# Reading a minibinder's interface with CLUMA_CG017681

The starting design is a 90-residue helical minibinder set against CLUMA_CG017681, isoform A, from Clunio marinus (possibly just one domain of it).

Target: MMKLIVALTLLLAVTNVSGNFWRDCGDGTPAPNWVTSPFCDAVRCTVTRGGTLLGQAQHTSPRSYSQLIIRFTAFVLGIPVVIPNTPGNENACTQLADGVTCPTPANTPIVWNINLPIPTTVPALNNAPVRIELSEGGTSVVCAMVTAIIL

Starting design: QQPKVSLKQLERYAREYLSGGKISDFLEKLLFAIENAEDESAKEAAIEFFRQFEKKLKKYQRRNSSSSSSSSSRSRELRRLLRRLARLIQ

Co-folded model of the target and the binder:
Amino acid sequence: MMKLIVALTLLLAVTNVSGNFWRDCGDGTPAPNWVTSPFCDAVRCTVTRGGTLLGQAQHTSPRSYSQLIIRFTAFVLGIPVVIPNTPGNENACTQLADGVTCPTPANTPIVWNINLPIPTTVPALNNAPVRIELSEGGTSVVCAMVTAIIL
Amino acid sequence: QQPKVSLKQLERYAREYLSGGKISDFLEKLLFAIENAEDESAKEAAIEFFRQFEKKLKKYQRRNSSSSSSSSSRSRELRRLLRRLARLIQ
């Protein structure tokens, strides 16, 4: 029993070193409190061309947002490339959970829905960094990097 | 952010194309990046990677005259991609 428990503990510790599928953007922009998706495991997100990346993220801001634009940028060959989205899908104010609308409440956790259709013109990507970002008036207010496989 | 694709990678992609492989994953990614680049700096970086690849491809194409049908198909595909690129960088 003791040897088995120690071995299991070491195995879990090794798997925990593999990290999260999301991280901050490294530029001082606040990260979400959490990100979740049925397409993501602890390491990366996997989606198919022609499908849709679905998920949620939560953010708490000291101020109200009058508008929110969501943008997805994949790093293809290290080059930042905007993943095409429809104008309706880029308006995050219409994609907030629990009936929240813009102007958003300050100092309150806000959940927004992630809904990105993946165009078939996107090439297959293997563990590509993808920046998911909310902006107001061109200024980034929430940012996360995820690791993605696009089949 | 500064894109990084090594000259070794560009040479490998060119050899893969010329040795009877399909148009490499690299060209498809590059064309997509030029088409949808976040800003002009990103677009210029993508175009520079293509110019470096084109130089390598021309060097290796001088030696690719023996493969008959596969060579013709690769040549048509390459010309199609180059015309598309030319429209995008105008």

The binder's second helix lies along a hydrophobic patch. Its F26, K29 and L30 meet the target's loop residue L77, F32 covers target V81, V122 and P123, and A33 rests on target I79. Binder N36 and E38 form backbone hydrogen bonds with target strand residues V82 and P80.

All structures and binding outcomes here are predictions, with no measured affinities behind them. Each design is built on the best so far, the incumbent, and every substitution is in the binder.

## 1. Y13K

Is Y13K worth making?

Probably, since a gain in binding is predicted. Y13, in the first helix, has no stable contact, whereas K13 lies against target L77, plausibly through its hydrocarbon stem. Binder V5 and L10 also gain contacts, with target I79 and L77 respectively. This design becomes the incumbent.

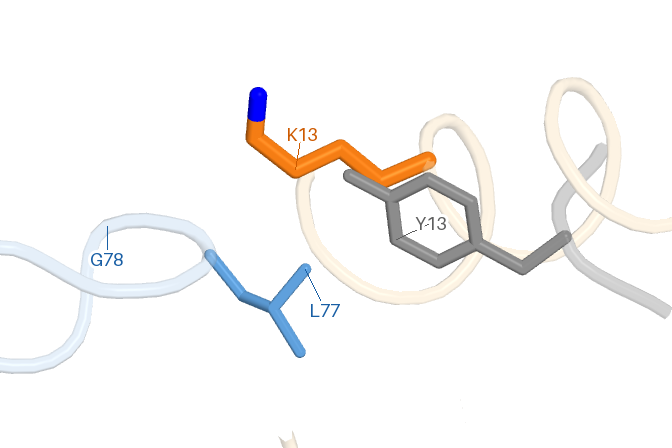
Y13K near target L77 and G78, with the old binder overlaid on the new pose (old side chain gray, new orange, target blue). These views use one predicted model apiece and draw its polar contacts as dashes; the text goes by what most predictions agree on, which may be fewer bonds.

## 2. K29R, A33L, N36D, E38F

Does combining K29R, A33L, N36D and E38F outperform the incumbent?

No, it is predicted to underperform badly. R29 gains a hydrogen bond to the target's A124 backbone and L33 touches more of the patch, but the pose shifts. D36 and F38 lose the backbone bonds to target V82 and P80, and the salt bridge to target R131 disappears. No single substitution can be blamed.

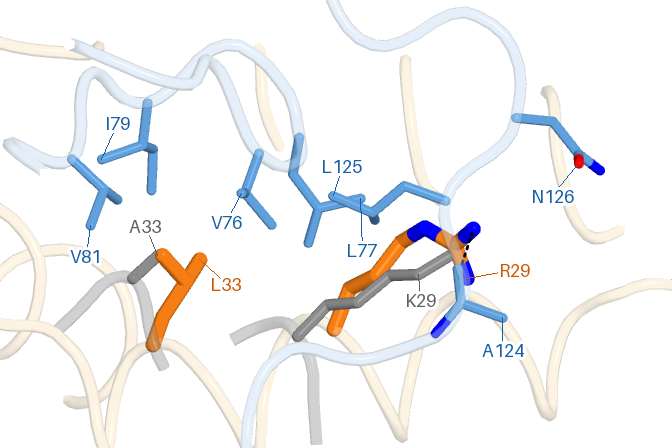
K29R and A33L near target V76, L77, I79 and A124.

## 3. L7F

Before L7F goes on the order sheet, does it hurt binding?

Yes, predicted binding suffers. Neither side chain at this first-helix position keeps in touch with the target, so the contacts do not explain the loss.

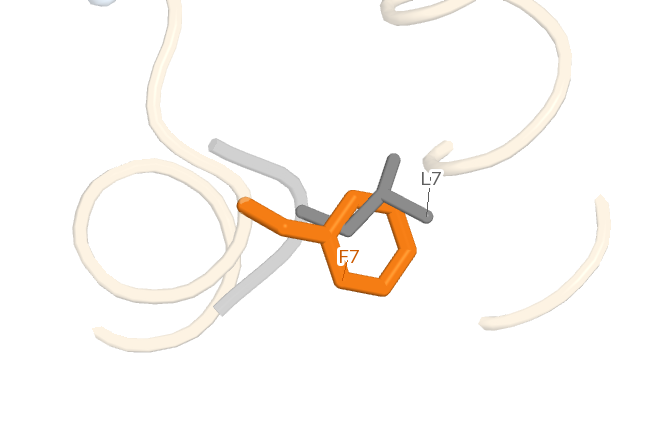
L7F, with no target residue close enough to draw.

## 4. K29Q, F32Y, E77L, L78S

Which binds more strongly, the incumbent or the design with K29Q, F32Y, E77L and L78S?

The new design is predicted to be stronger. Q29 keeps lysine's contacts, adds target L125 and hydrogen-bonds to the target's A124 backbone, a job that suits an amide. Y32 still covers target V81 and T121 to P123 but leaves P84, while binder N36 loses its backbone bond. Binder positions 77 and 78, in the fourth helix, make no lasting contact. The credit cannot be divided, and all four carry forward.

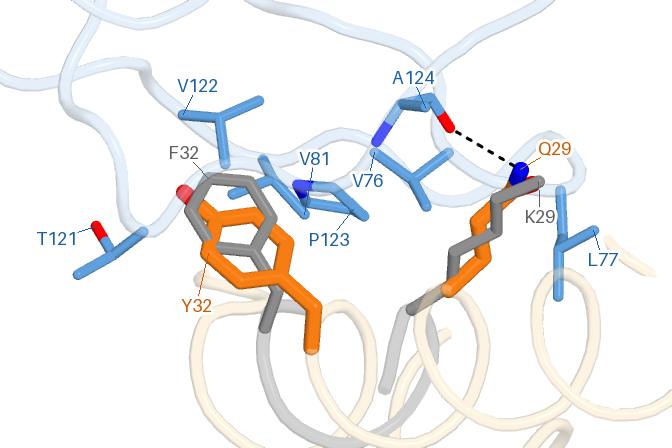
F32Y and K29Q near target V76, L77, V81 and T121 to A124.

## 5. Y32R

Is Y32R worth trying?

Probably not, as binding is predicted to fall sharply. Y32 spreads its ring over target V81, T121, V122 and P123, but with arginine no reliable pose emerges. A flexible, charged side chain is probably a poor cover for this largely nonpolar surface.

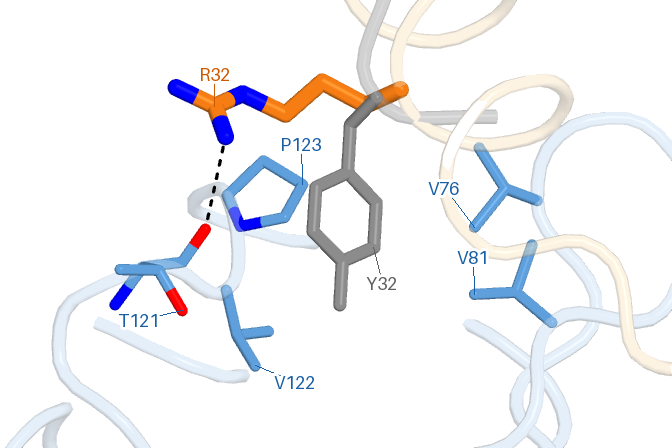
Y32R near target V81 and T121 to P123.

## 6. A37W, A42Q

Is it fair to say that A37W with A42Q beats the incumbent?

No, the prediction puts it far behind. Both alanines only graze the target around I79 and P80. W37, in a binder loop, now presses on those two residues, while Q42, in the third helix, loses touch. Crowding is possible, though neither substitution is tested alone.

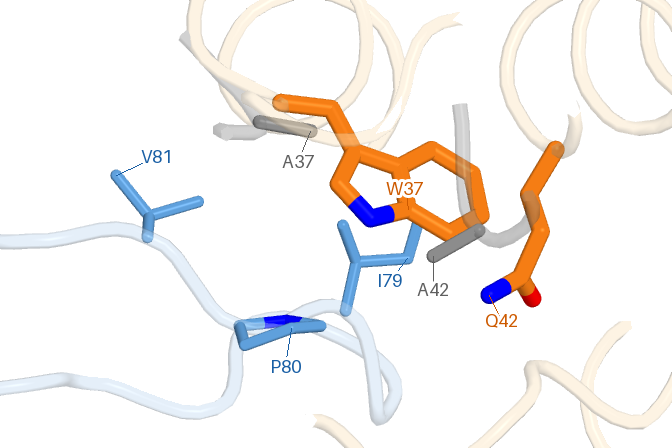
A37W and A42Q near target I79, P80 and V81.

## 7. Q1E, Y17E, Y32F, N36H

Would ordering Q1E, Y17E, Y32F and N36H together cost any binding?

Yes, a loss is expected. E1 and H36 gain backbone bonds to target C25 and V82, and F32 keeps the ring's contacts while adding target P84. However, E17 gives up tyrosine's light touch on target L77, and position 32 loses its hydroxyl. Either might matter, but the cause is unresolved.

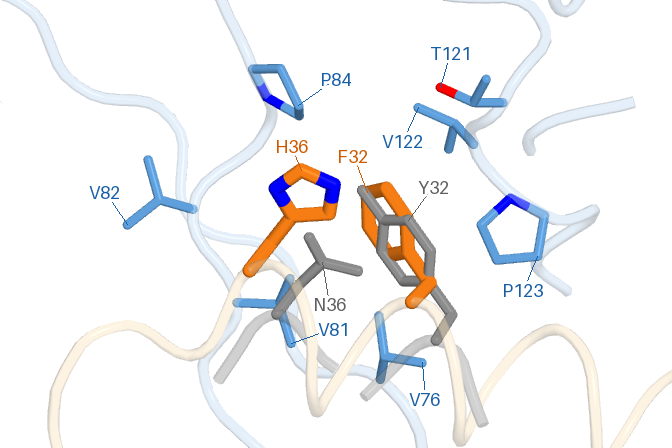
Y32F and N36H near target V81, V82, P84 and P123.

## 8. Q29M, A33L, A37H, E38A

How does the design with Q29M, A33L, A37H and E38A rank against the incumbent?

The incumbent is predicted to bind far more strongly. M29 preserves glutamine's packing but cannot make its hydrogen bond to target A124. L33 adds target L77, H37 has no settled contact, and A38 loses a salt bridge that the incumbent makes with target R71. The lost bond and extra bulk at position 33 are both plausible causes.

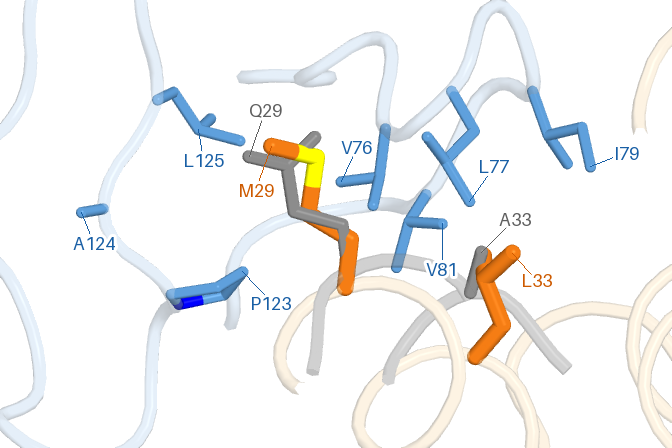
Q29M and A33L near target V76, L77, I79 and A124.

## 9. E38P

Is E38P worthwhile?

Not for binding, where no change is expected, so the incumbent stays. E38 pairs with target R71 and leans on V82, whereas proline only brushes target P80 to V82. The salt bridge therefore seems dispensable, perhaps because exposed charges are already well served by water.

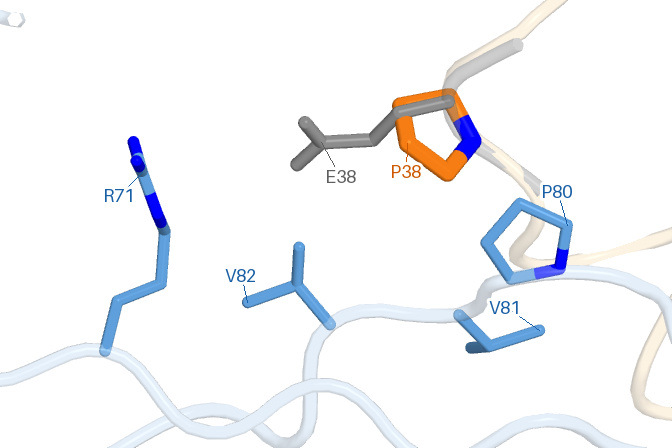
E38P near target R71 and P80 to V82.

## 10. F26V

Does F26V outperform the incumbent?

No, it underperforms in the prediction. F26, in the second helix, sits against target L77, which the shorter valine scarcely reaches. Other contacts rearrange, with binder F49 meeting target L77 and N36 regaining its backbone bond, but they apparently do not make up for the ring.

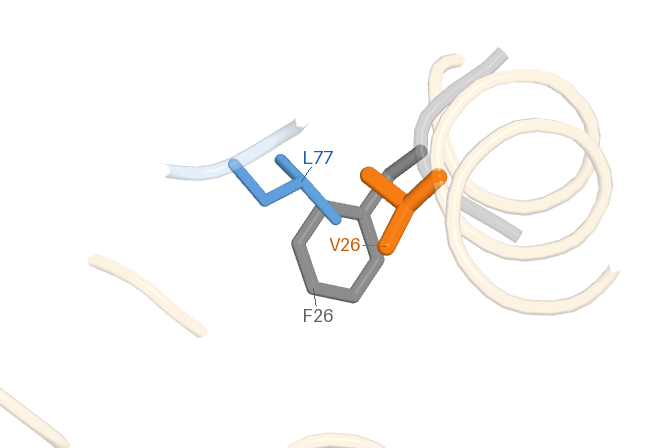
F26V beside target L77.

## 11. Y17I, Q29M

Before Y17I and Q29M are ordered together, do they harm binding?

Yes, modelled binding weakens. I17 skims target L77 much as tyrosine does. M29 retains the packing but loses the bond to the target's A124 backbone. That bond is the likeliest explanation, although Y17I may contribute.

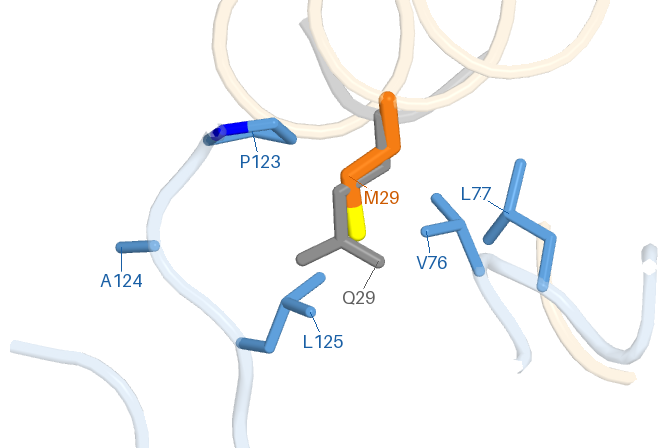
Q29M near target V76, L77 and P123 to L125.

## 12. Y32F, A33F

Which is stronger, the incumbent or the design with Y32F and A33F?

The incumbent is predicted to win by a wide margin. F32 leaves target T121 and picks up V76 and P84. F33 trades target V76 for V81 while staying on I79, and the pose shifts. A ring may not fit where alanine sits, but the missing hydroxyl at position 32 could also count.

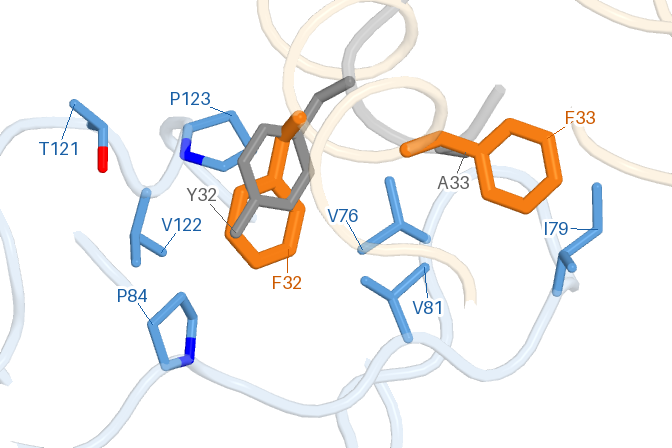
Y32F and A33F near target V76, I79, V81 and P123.

## 13. Y17F, Y32H

Is pairing Y17F with Y32H worth it?

Probably not, given a steep predicted drop in binding. No dependable pose remains to show new contacts. Y17 only skims target L77 while Y32 covers a broad surface, so suspicion falls on the smaller, more polar histidine, without being confirmed.

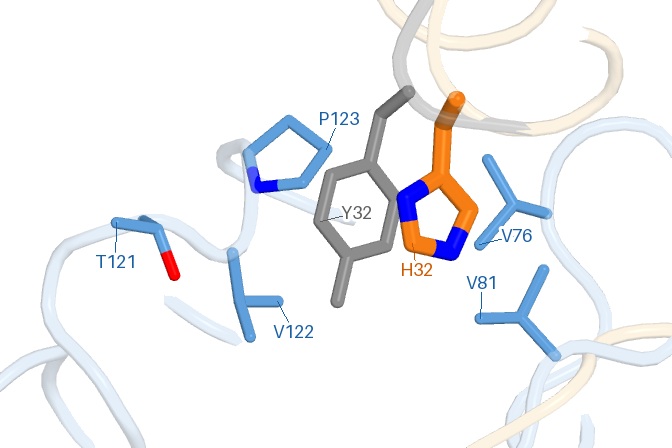
Y32H overlaid on the earlier design's pose, near target V81 and T121 to P123.

## 14. F26I, E28S, Q29M, E38W

Can the design with F26I, E28S, Q29M and E38W be said to beat the incumbent?

No, it is predicted to trail. I26 hardly reaches target L77, and M29 lacks the bond to target A124, both echoing earlier losses. S28 grazes target P123 as glutamate does. W38 exchanges the salt bridge for packing and a backbone bond with target P80, which seems too little to compensate.

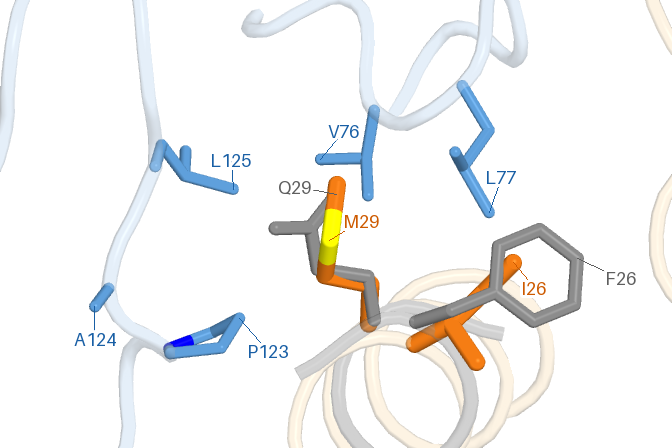
Q29M and F26I near target L77, P123 and A124.

## 15. F26D, Y32K

If F26D and Y32K go on the order sheet, does binding suffer?

Yes, heavily, according to the prediction. Charges replace the rings that cover target L77 and the surface around target V81 and P123, and the binder finds no convincing pose. Burying either charge is probably costly.

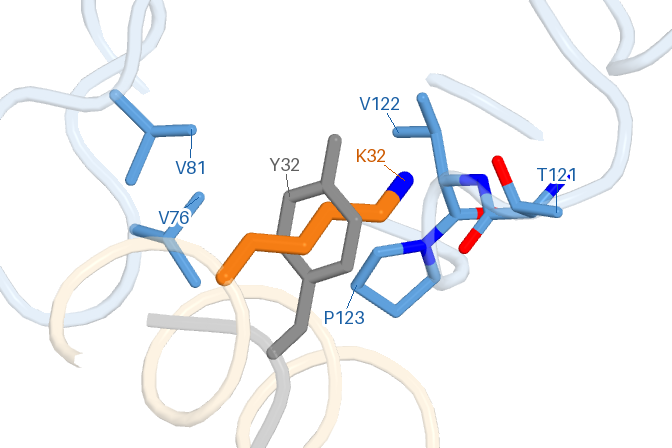
Y32K overlaid on the earlier design's pose, near target V81 and T121 to P123.

## 16. Q1Y

Which binds more strongly, Q1Y or the incumbent?

Neither, as they are predicted to be about equivalent, and the incumbent stays. Q1 has no regular partner, while Y1 reaches target F75 and M145. Contacts from a mobile chain end may be worth little.

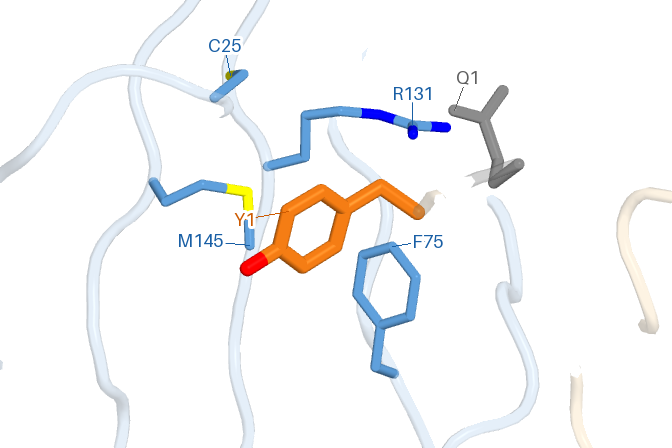
Q1Y near target C25, F75, R131 and M145.

## 17. A37V, R63E

Is A37V with R63E worth making?

Probably, because binding is predicted to improve. V37 turns alanine's glancing touch into packing on target I79, suggesting that a modest hydrophobic group fits here. Position 63, in the third helix, makes no steady contact before or after, though its charge reversal could act indirectly. Both substitutions carry forward.

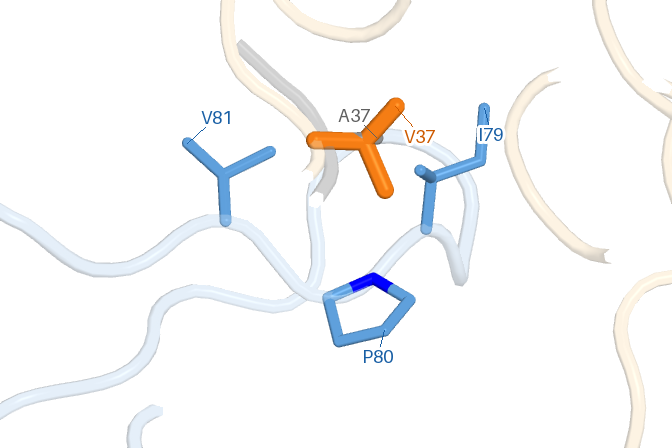
A37V near target I79, P80 and V81.

## What the predictions favor

Design 17 is the best overall, carrying Y13K, K29Q, F32Y, A37V, R63E, E77L and L78S. It is predicted to bind far better than the start, with a confidently modelled interface.

Final design: QQPKVSLKQLERKAREYLSGGKISDFLEQLLYAIENVEDESAKEAAIEFFRQFEKKLKKYQRENSSSSSSSSSRSRLSRRLLRRLARLIQ

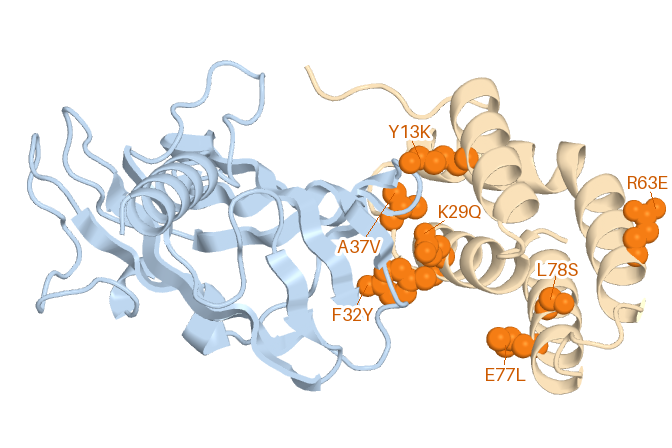
The final complex, with the target pale blue, the binder pale orange and the changed side chains as orange spheres.

The predictions favor a second helix that closely covers the target's V76, L77, I79, V81 and T121 to P123. They prefer a large hydrophobic ring at binder position 26 and tyrosine at 32. Glutamine suits 29, where it both packs and bonds to the target's A124 backbone. Alanine at 33 and valine at 37 suit the space by target I79, although the evidence for these two and for Q29 comes from combined substitutions. Lysine is favored over tyrosine at 13, while the salt bridge from 38 appears optional.

The changes to avoid are charge at 32, a smaller side chain at 26 and, less certainly, methionine at 29 or bulk at 33 and 37. Extra contacts alone do not reliably improve predicted binding.